The binder covers a mostly helical surface of the molecular chaperone DnaJ from Campylobacterales, where a tyrosine, a leucine and a phenylalanine lie among lysines and acidic side chains, next to a short loop.

Target sequence: MDYEEFEKAVEFFGILTRTSKKDLKKKYLKLSKMYHPDMEEGSEEKFKQLQDSYELLNKYMDSFAFSFDEEEFKEQFPSFTNYKNWR

Starting minibinder, 92 residues: SARRLRRRIELYEASFLDFFSDEIPEDDRRAMAAVLLAFLRAAGDDLGGDLQRNAADFSRWIDENLGESVSPEVLLDAKVAFQYAVNRIADE

Predicted complex (target, then binder):
Amino acid sequence: MDYEEFEKAVEFFGILTRTSKKDLKKKYLKLSKMYHPDMEEGSEEKFKQLQDSYELLNKYMDSFAFSFDEEEFKEQFPSFTNYKNWR
Amino acid sequence: SARRLRRRIELYEASFLDFFSDEIPEDDRRAMAAVLLAFLRAAGDDLGGDLQRNAADFSRWIDENLGESVSPEVLLDAKVAFQYAVNRIADE
């Protein structure tokens, strides 16, 4: 996996914040409809580029090592932060 | 080879359902996935043919034959799924 290709894929999807696999799939499906060759803004080239980028980002996520501690949990799920434990 | 292509097509079957909206009834999604598989197998039999022309032929066929009975959203989902599969086969 080439970092330059990774960075281009992230830019292509407009990823600015932490993004789940589910949310990335939603973005992919929306963009793939926009770039389908039958669509005004679509083309075989744009659709293929999007597809390659999506597969690259899935490969990244599938290879990711997760941290299983309180800090990571709170960062991933801010809505679960328990205010009454905060001192 | 046709045997290799056929095995790859079978691996795409499960992924086709992922291209349809969750709001579409499962039976309808499966019926469309079956149409996709049938066309993909026919495209595979045309090994010397233009895979992108096959994707365009698929898009035209479903618009002409299913356009009055299937919503535009479902048809577009199917077109996306077919184009995805064609691109992946061309890469392999």

All structures and outcomes here are computed predictions, not laboratory measurements.

At the start, the binder's fourth helix supplies most of the interface, while its first helix meets the target's Lys25, Tyr28 and Leu29. Every replacement is made in the binder, and each mutant is built from and compared with the running best, initially the starting design.

How does a mutant with leucine 76 to glutamine and glutamine 83 to alanine fare? It is predicted to fare far worse. In the fourth helix, Leu76 rests against the target's Lys33 and Met39, and Gln83 against its Pro37 and Phe47. The mutant cannot be placed reliably on the target. Both patches may lose packing, but the two effects cannot be separated.

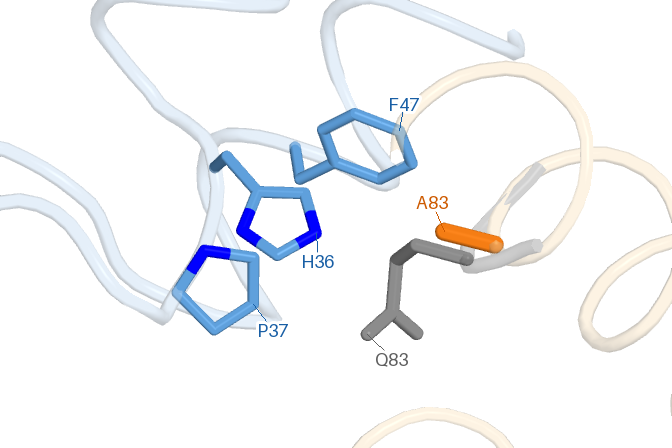
Glutamine 83 to alanine, with the old side chain gray, the new one orange, and the target's His36, Pro37 and Phe47 blue. Dashes in these pictures mark polar contacts in a single prediction; the text follows the consensus of the predictions, so the two can differ.

What do glutamine 83 to serine and arginine 88 to glycine do to affinity? They lower predicted affinity sharply, leaving the binding arrangement uncertain. Serine may be too short to reach the target's Pro37 and Phe47. The binder's Arg88 only grazes target Gln51 and Glu55, but a flexible glycine there could loosen the fourth helix.

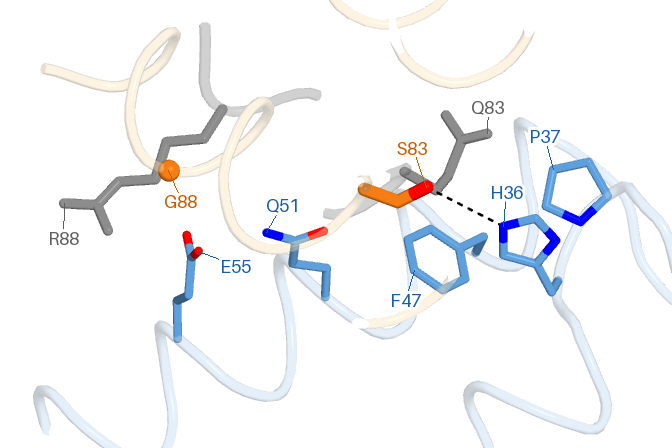
Glutamine 83 to serine and arginine 88 to glycine, with target Pro37, Phe47, Gln51 and Glu55.

Does tyrosine 84 to methionine make the association more or less stable? The modelled association becomes less stable. Methionine keeps this fourth-helix position's contacts with target Tyr28 and Gln51 and adds Phe47, but gives up the tyrosine's hydrogen bond to Glu55. The binder's Asp18 also loses its salt bridge to target Lys25. These polar losses may outweigh the added packing in this setting.

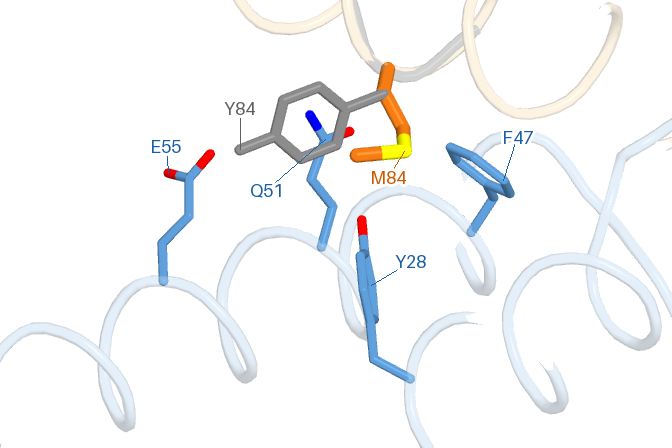
Tyrosine 84 to methionine, with target Tyr28, Phe47, Gln51 and Glu55.

Do leucine 76 to alanine and glutamine 83 to arginine disrupt or promote association? They are predicted to disrupt it severely, and no convincing complex emerges. Alanine offers less surface to target Lys33 and Met39, while a long, charged arginine may fit poorly beside Pro37 and Phe47. Either could be responsible.

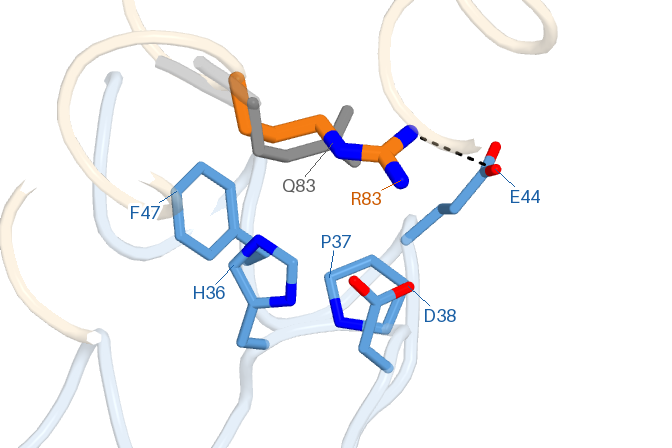
Glutamine 83 to arginine, with target Pro37, Asp38, Glu44 and Phe47.

How does glutamine 83 to phenylalanine affect the bound state? The computed bound state is greatly destabilised, with no dependable placement of the binder. Here position 83 changes alone. An aromatic ring might seem suited to the target's Pro37 and Phe47, but the site appears to prefer glutamine's slimmer shape or polar tip.

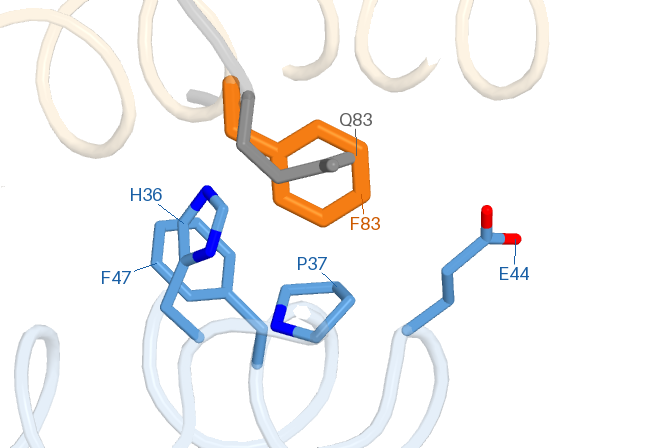
Glutamine 83 to phenylalanine, with target His36, Pro37, Glu44 and Phe47.

Which way does binding move with aspartate 18 to valine and aspartate 91 to tryptophan? Predicted binding moves steeply downward. The aspartates, in the first and fourth helices, form salt bridges with target Lys25 and Lys48 respectively. Valine merely brushes target Leu29, and tryptophan lies against Glu55. Losing both bridges probably costs more than is gained by removing a negative charge near target Asp52.

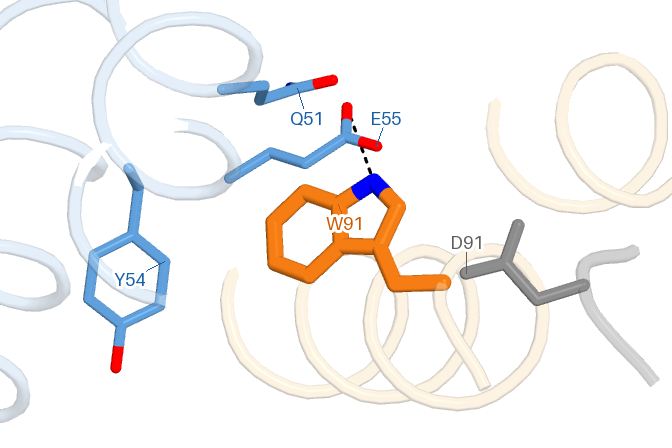
Aspartate 91 to tryptophan, with target Gln51, Tyr54 and Glu55, and the old binder laid onto the new pose.

How does the lysine 79 to isoleucine mutant compare with the running best? It fares far worse in the prediction, which settles on no clear complex. From the fourth helix, Lys79 engages the target's loop through packing and a backbone hydrogen bond with His36, plus a salt bridge to Asp38. Isoleucine is shorter and uncharged, so loss of that bridge is a likely cause.

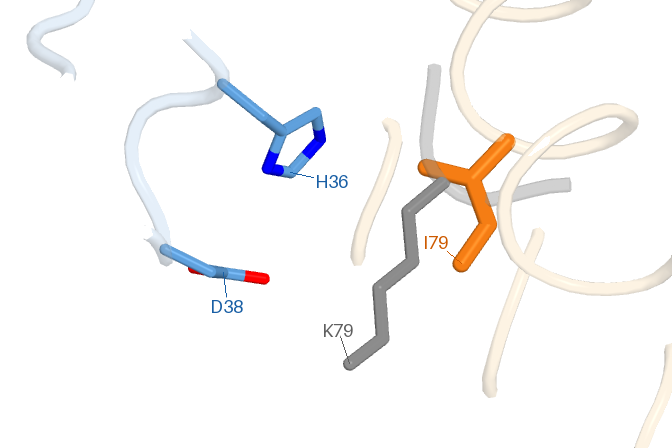
Lysine 79 to isoleucine, with target His36 and Asp38.

What happens to affinity with lysine 79 to leucine, glutamine 83 to alanine and tyrosine 84 to phenylalanine? Expected affinity falls greatly. The mutant removes the charge facing target Asp38, shortens the side chain over Phe47 and deletes the hydroxyl suited to bonding with Glu55. Its new contacts are too uncertain to show which loss matters most.

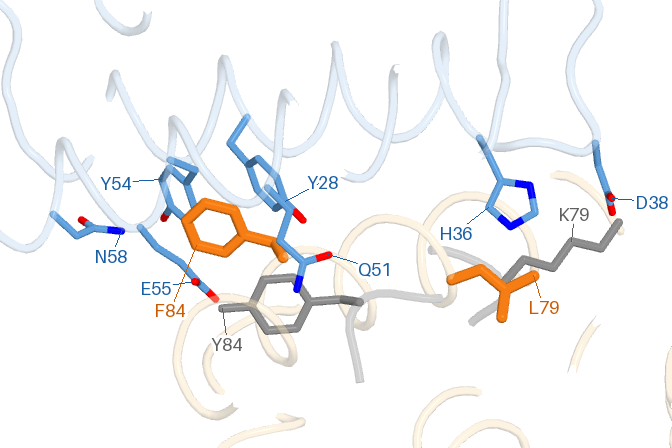
Tyrosine 84 to phenylalanine and lysine 79 to leucine, laid onto the earlier pose, with target Tyr28, His36, Asp38 and Glu55.

Do leucine 11 to glutamate and phenylalanine 82 to tyrosine make the association more or less stable? It is predicted to become more stable, and this mutant becomes the running best. Neither position, in the first and fourth helices respectively, touches the target steadily before or after, so contacts do not explain the gain. The more polar side chains may act through the binder's own fold.

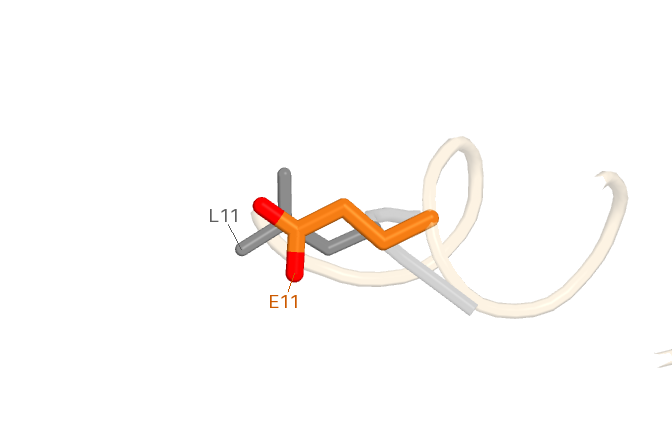
Leucine 11 to glutamate, with no target residue close enough to be drawn.

Is association disrupted or promoted by phenylalanine 19 to leucine, aspartate 63 to tryptophan and glutamine 83 to aspartate? Modelled association is badly disrupted, and the binder's position is unresolved. Replacing Asp63 in the third helix removes a like charge near target Asp38. Any benefit may be overwhelmed by tryptophan's bulk, the loss of a ring against target Tyr28 and Leu29, or a new charge beside its Phe47.

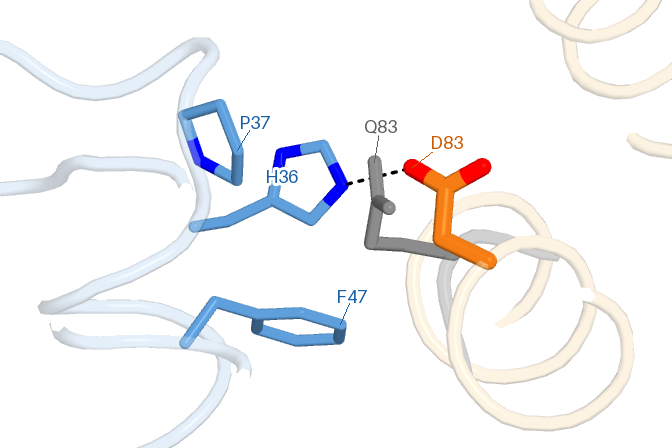
Glutamine 83 to aspartate, with target His36, Pro37 and Phe47.

What is the impact of phenylalanine 19 to methionine on the bound state? The predicted bound state is stabilised, and the replacement joins the running best. Phe19, in the first helix, lies against target Tyr28 and Leu29, whereas Met19 makes a backbone hydrogen bond with Lys25. The binder's neighbouring Phe20 now covers all three. This rearrangement seems to fit better, even though the binder's Asp18 loses its salt bridge and its Tyr84 loses contact with target Tyr28 and Phe47.

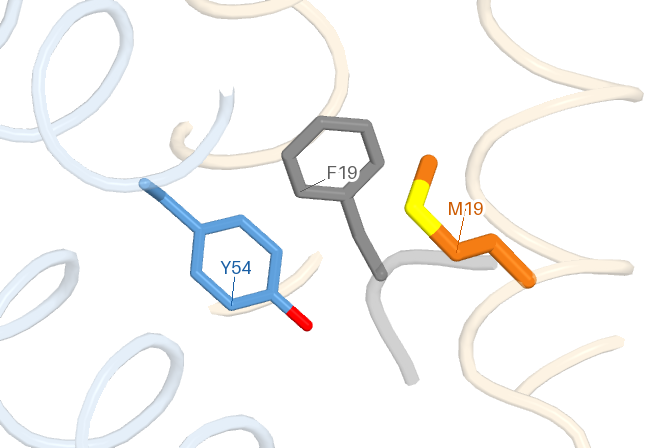
Phenylalanine 19 to methionine, with target Tyr54, and the old binder laid onto the new pose.

In which direction do valine 80 to leucine and tyrosine 84 to histidine move binding? Far downward, by prediction, with no trustworthy bound structure. The binder's Val80 nestles among target Ser32, Lys33, His36 and Phe47, where a larger leucine may not fit. Histidine also changes the surface offered to target Gln51, so crowding is only one possible cause.

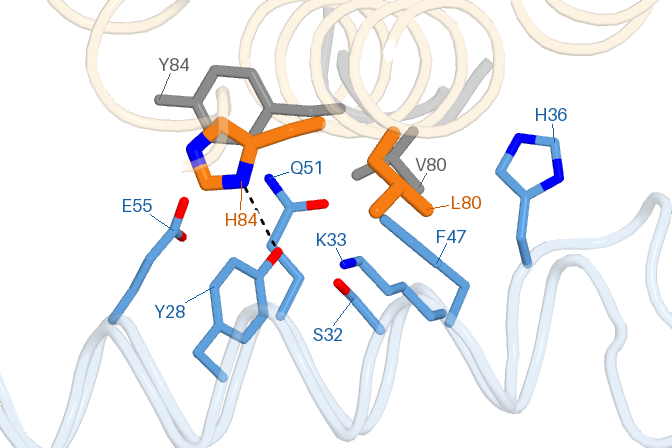
Valine 80 to leucine and tyrosine 84 to histidine, with target Ser32, Lys33, His36, Phe47 and Gln51.

How does the tyrosine 84 to lysine mutant fare? It is computed to fare far worse. Lysine keeps the contacts with target Gln51 and reaches Phe47, but a charge beside that nonpolar ring may be costly. The first helix also rearranges its contacts: the binder's Met19 takes up target Tyr28 and Leu29, while its Phe20 lets go of Lys25 and Tyr28.

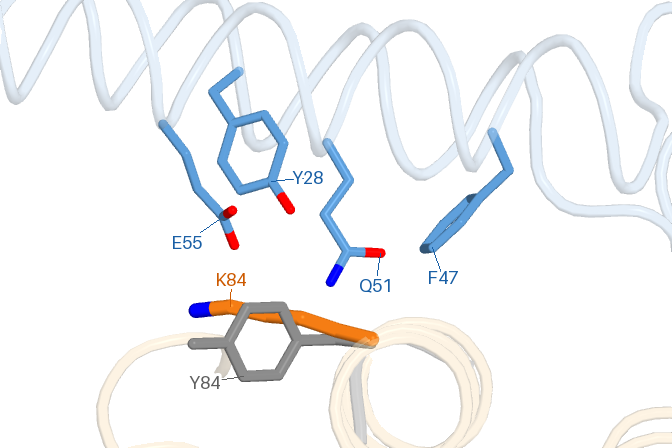
Tyrosine 84 to lysine, with target Tyr28, Phe47, Gln51 and Glu55.

What do glutamate 23 to glutamine, glutamine 52 to leucine and tyrosine 84 to threonine do to affinity? They lower modelled affinity greatly. First-helix position 23 loses its salt bridge to target Lys25, and loop position 52 loses touch with Glu44. Threonine holds target Gln51 without reaching the nearby aromatic rings, and the binder's Phe20 again leaves Lys25 and Tyr28. A few new contacts elsewhere apparently fail to compensate.

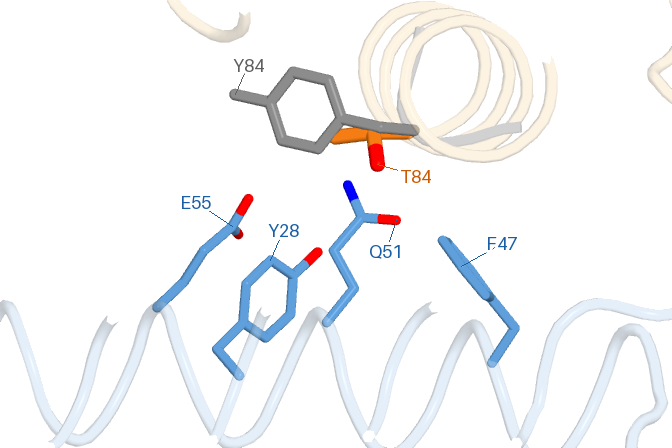
Tyrosine 84 to threonine, with target Tyr28, Phe47, Gln51 and Glu55.

Is the association more or less stable with serine 21 to alanine, glutamine 52 to leucine and tyrosine 84 to methionine? It is more stable in the prediction, and all three replacements enter the running best. Neither Ala21, in the first helix, nor Leu52 touches the target steadily. Met84 keeps target Gln51 and adds Tyr28 and Phe47, although the binder's Gln83 slips away from Pro37.

Methionine alone at this position hurts the starting design, but by now the tyrosine it replaces has no hydrogen bond to target Glu55, so there may be less to lose. The other two replacements could also account for the gain.

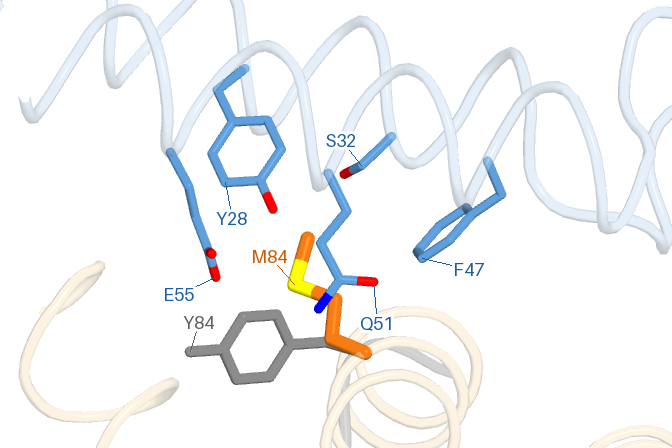
Tyrosine 84 to methionine, with target Tyr28, Ser32, Phe47, Gln51 and Glu55.

Do phenylalanine 20 to lysine, aspartate 77 to glutamine and lysine 79 to tryptophan disrupt or promote association? Predicted association is heavily disrupted, and no reliable arrangement is found. The mutant puts a positive charge in place of the ring covering target Lys25, Tyr28 and Leu29, and removes the salt-bridge partners of its Lys33 and Asp38. Any of these could contribute.

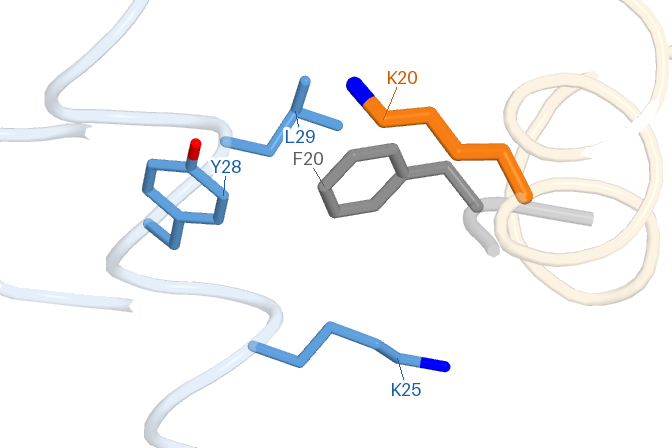
Phenylalanine 20 to lysine, laid onto the earlier pose, with target Lys25, Tyr28 and Leu29.

How would you characterise the effect of glutamate 23 to glutamine on the bound state? The modelled bound state is about as stable as before, and the running best stays. Glutamine loses the salt bridge to target Lys25, keeps Lys26 and adds Leu29. The binder's Asp22 takes over the bridge, which probably offsets the loss.

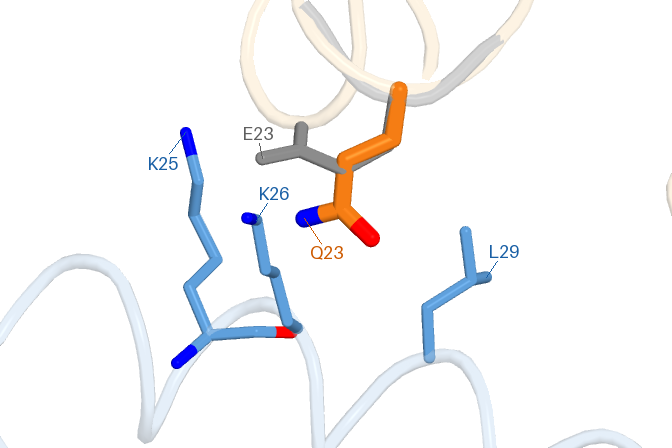
Glutamate 23 to glutamine, with target Lys25, Lys26 and Leu29.

The overall best design carries leucine 11 to glutamate, phenylalanine 19 to methionine, serine 21 to alanine, glutamine 52 to leucine, phenylalanine 82 to tyrosine and tyrosine 84 to methionine. It is predicted to bind far better than the start, and its interface is modelled with confidence.

Final sequence: SARRLRRRIEEYEASFLDMFADEIPEDDRRAMAAVLLAFLRAAGDDLGGDLLRNAADFSRWIDENLGESVSPEVLLDAKVAYQMAVNRIADE

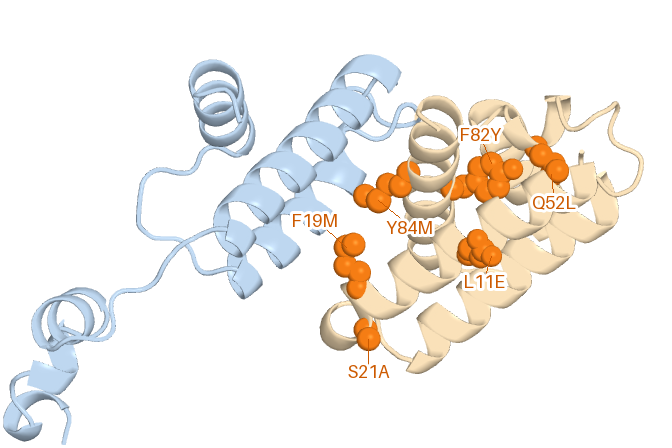
The final complex, with the target pale blue, the binder pale orange, and side chains that differ from the start as orange spheres.

What does this target want from a binder? The predictions favour a fourth helix with Leu76 against target Lys33 and His36, a compact Val80 at the centre, and Gln83 on target Phe47. At binder position 84, flexible, nonpolar methionine suits target Tyr28 and Phe47, though it comes out ahead only alongside other replacements. In the first helix, they favour Met19, with Phe20 covering target Tyr28 and Leu29.

Around this packing, the favoured design pairs opposite charges: binder Lys79 with target Asp38, Asp77 with Lys33, Asp91 with Lys48, Arg88 with Asp52 and Glu55, and a first-helix acidic side chain with Lys25. The clearest things to avoid in the binder, each strongly disfavoured on its own, are isoleucine at 79, phenylalanine at 83 and lysine at 84. Every other mutant that replaces Lys79 or Gln83 is also predicted to do far worse, as is the one trading Asp18 and Asp91 for nonpolar side chains, though that evidence comes from combined replacements.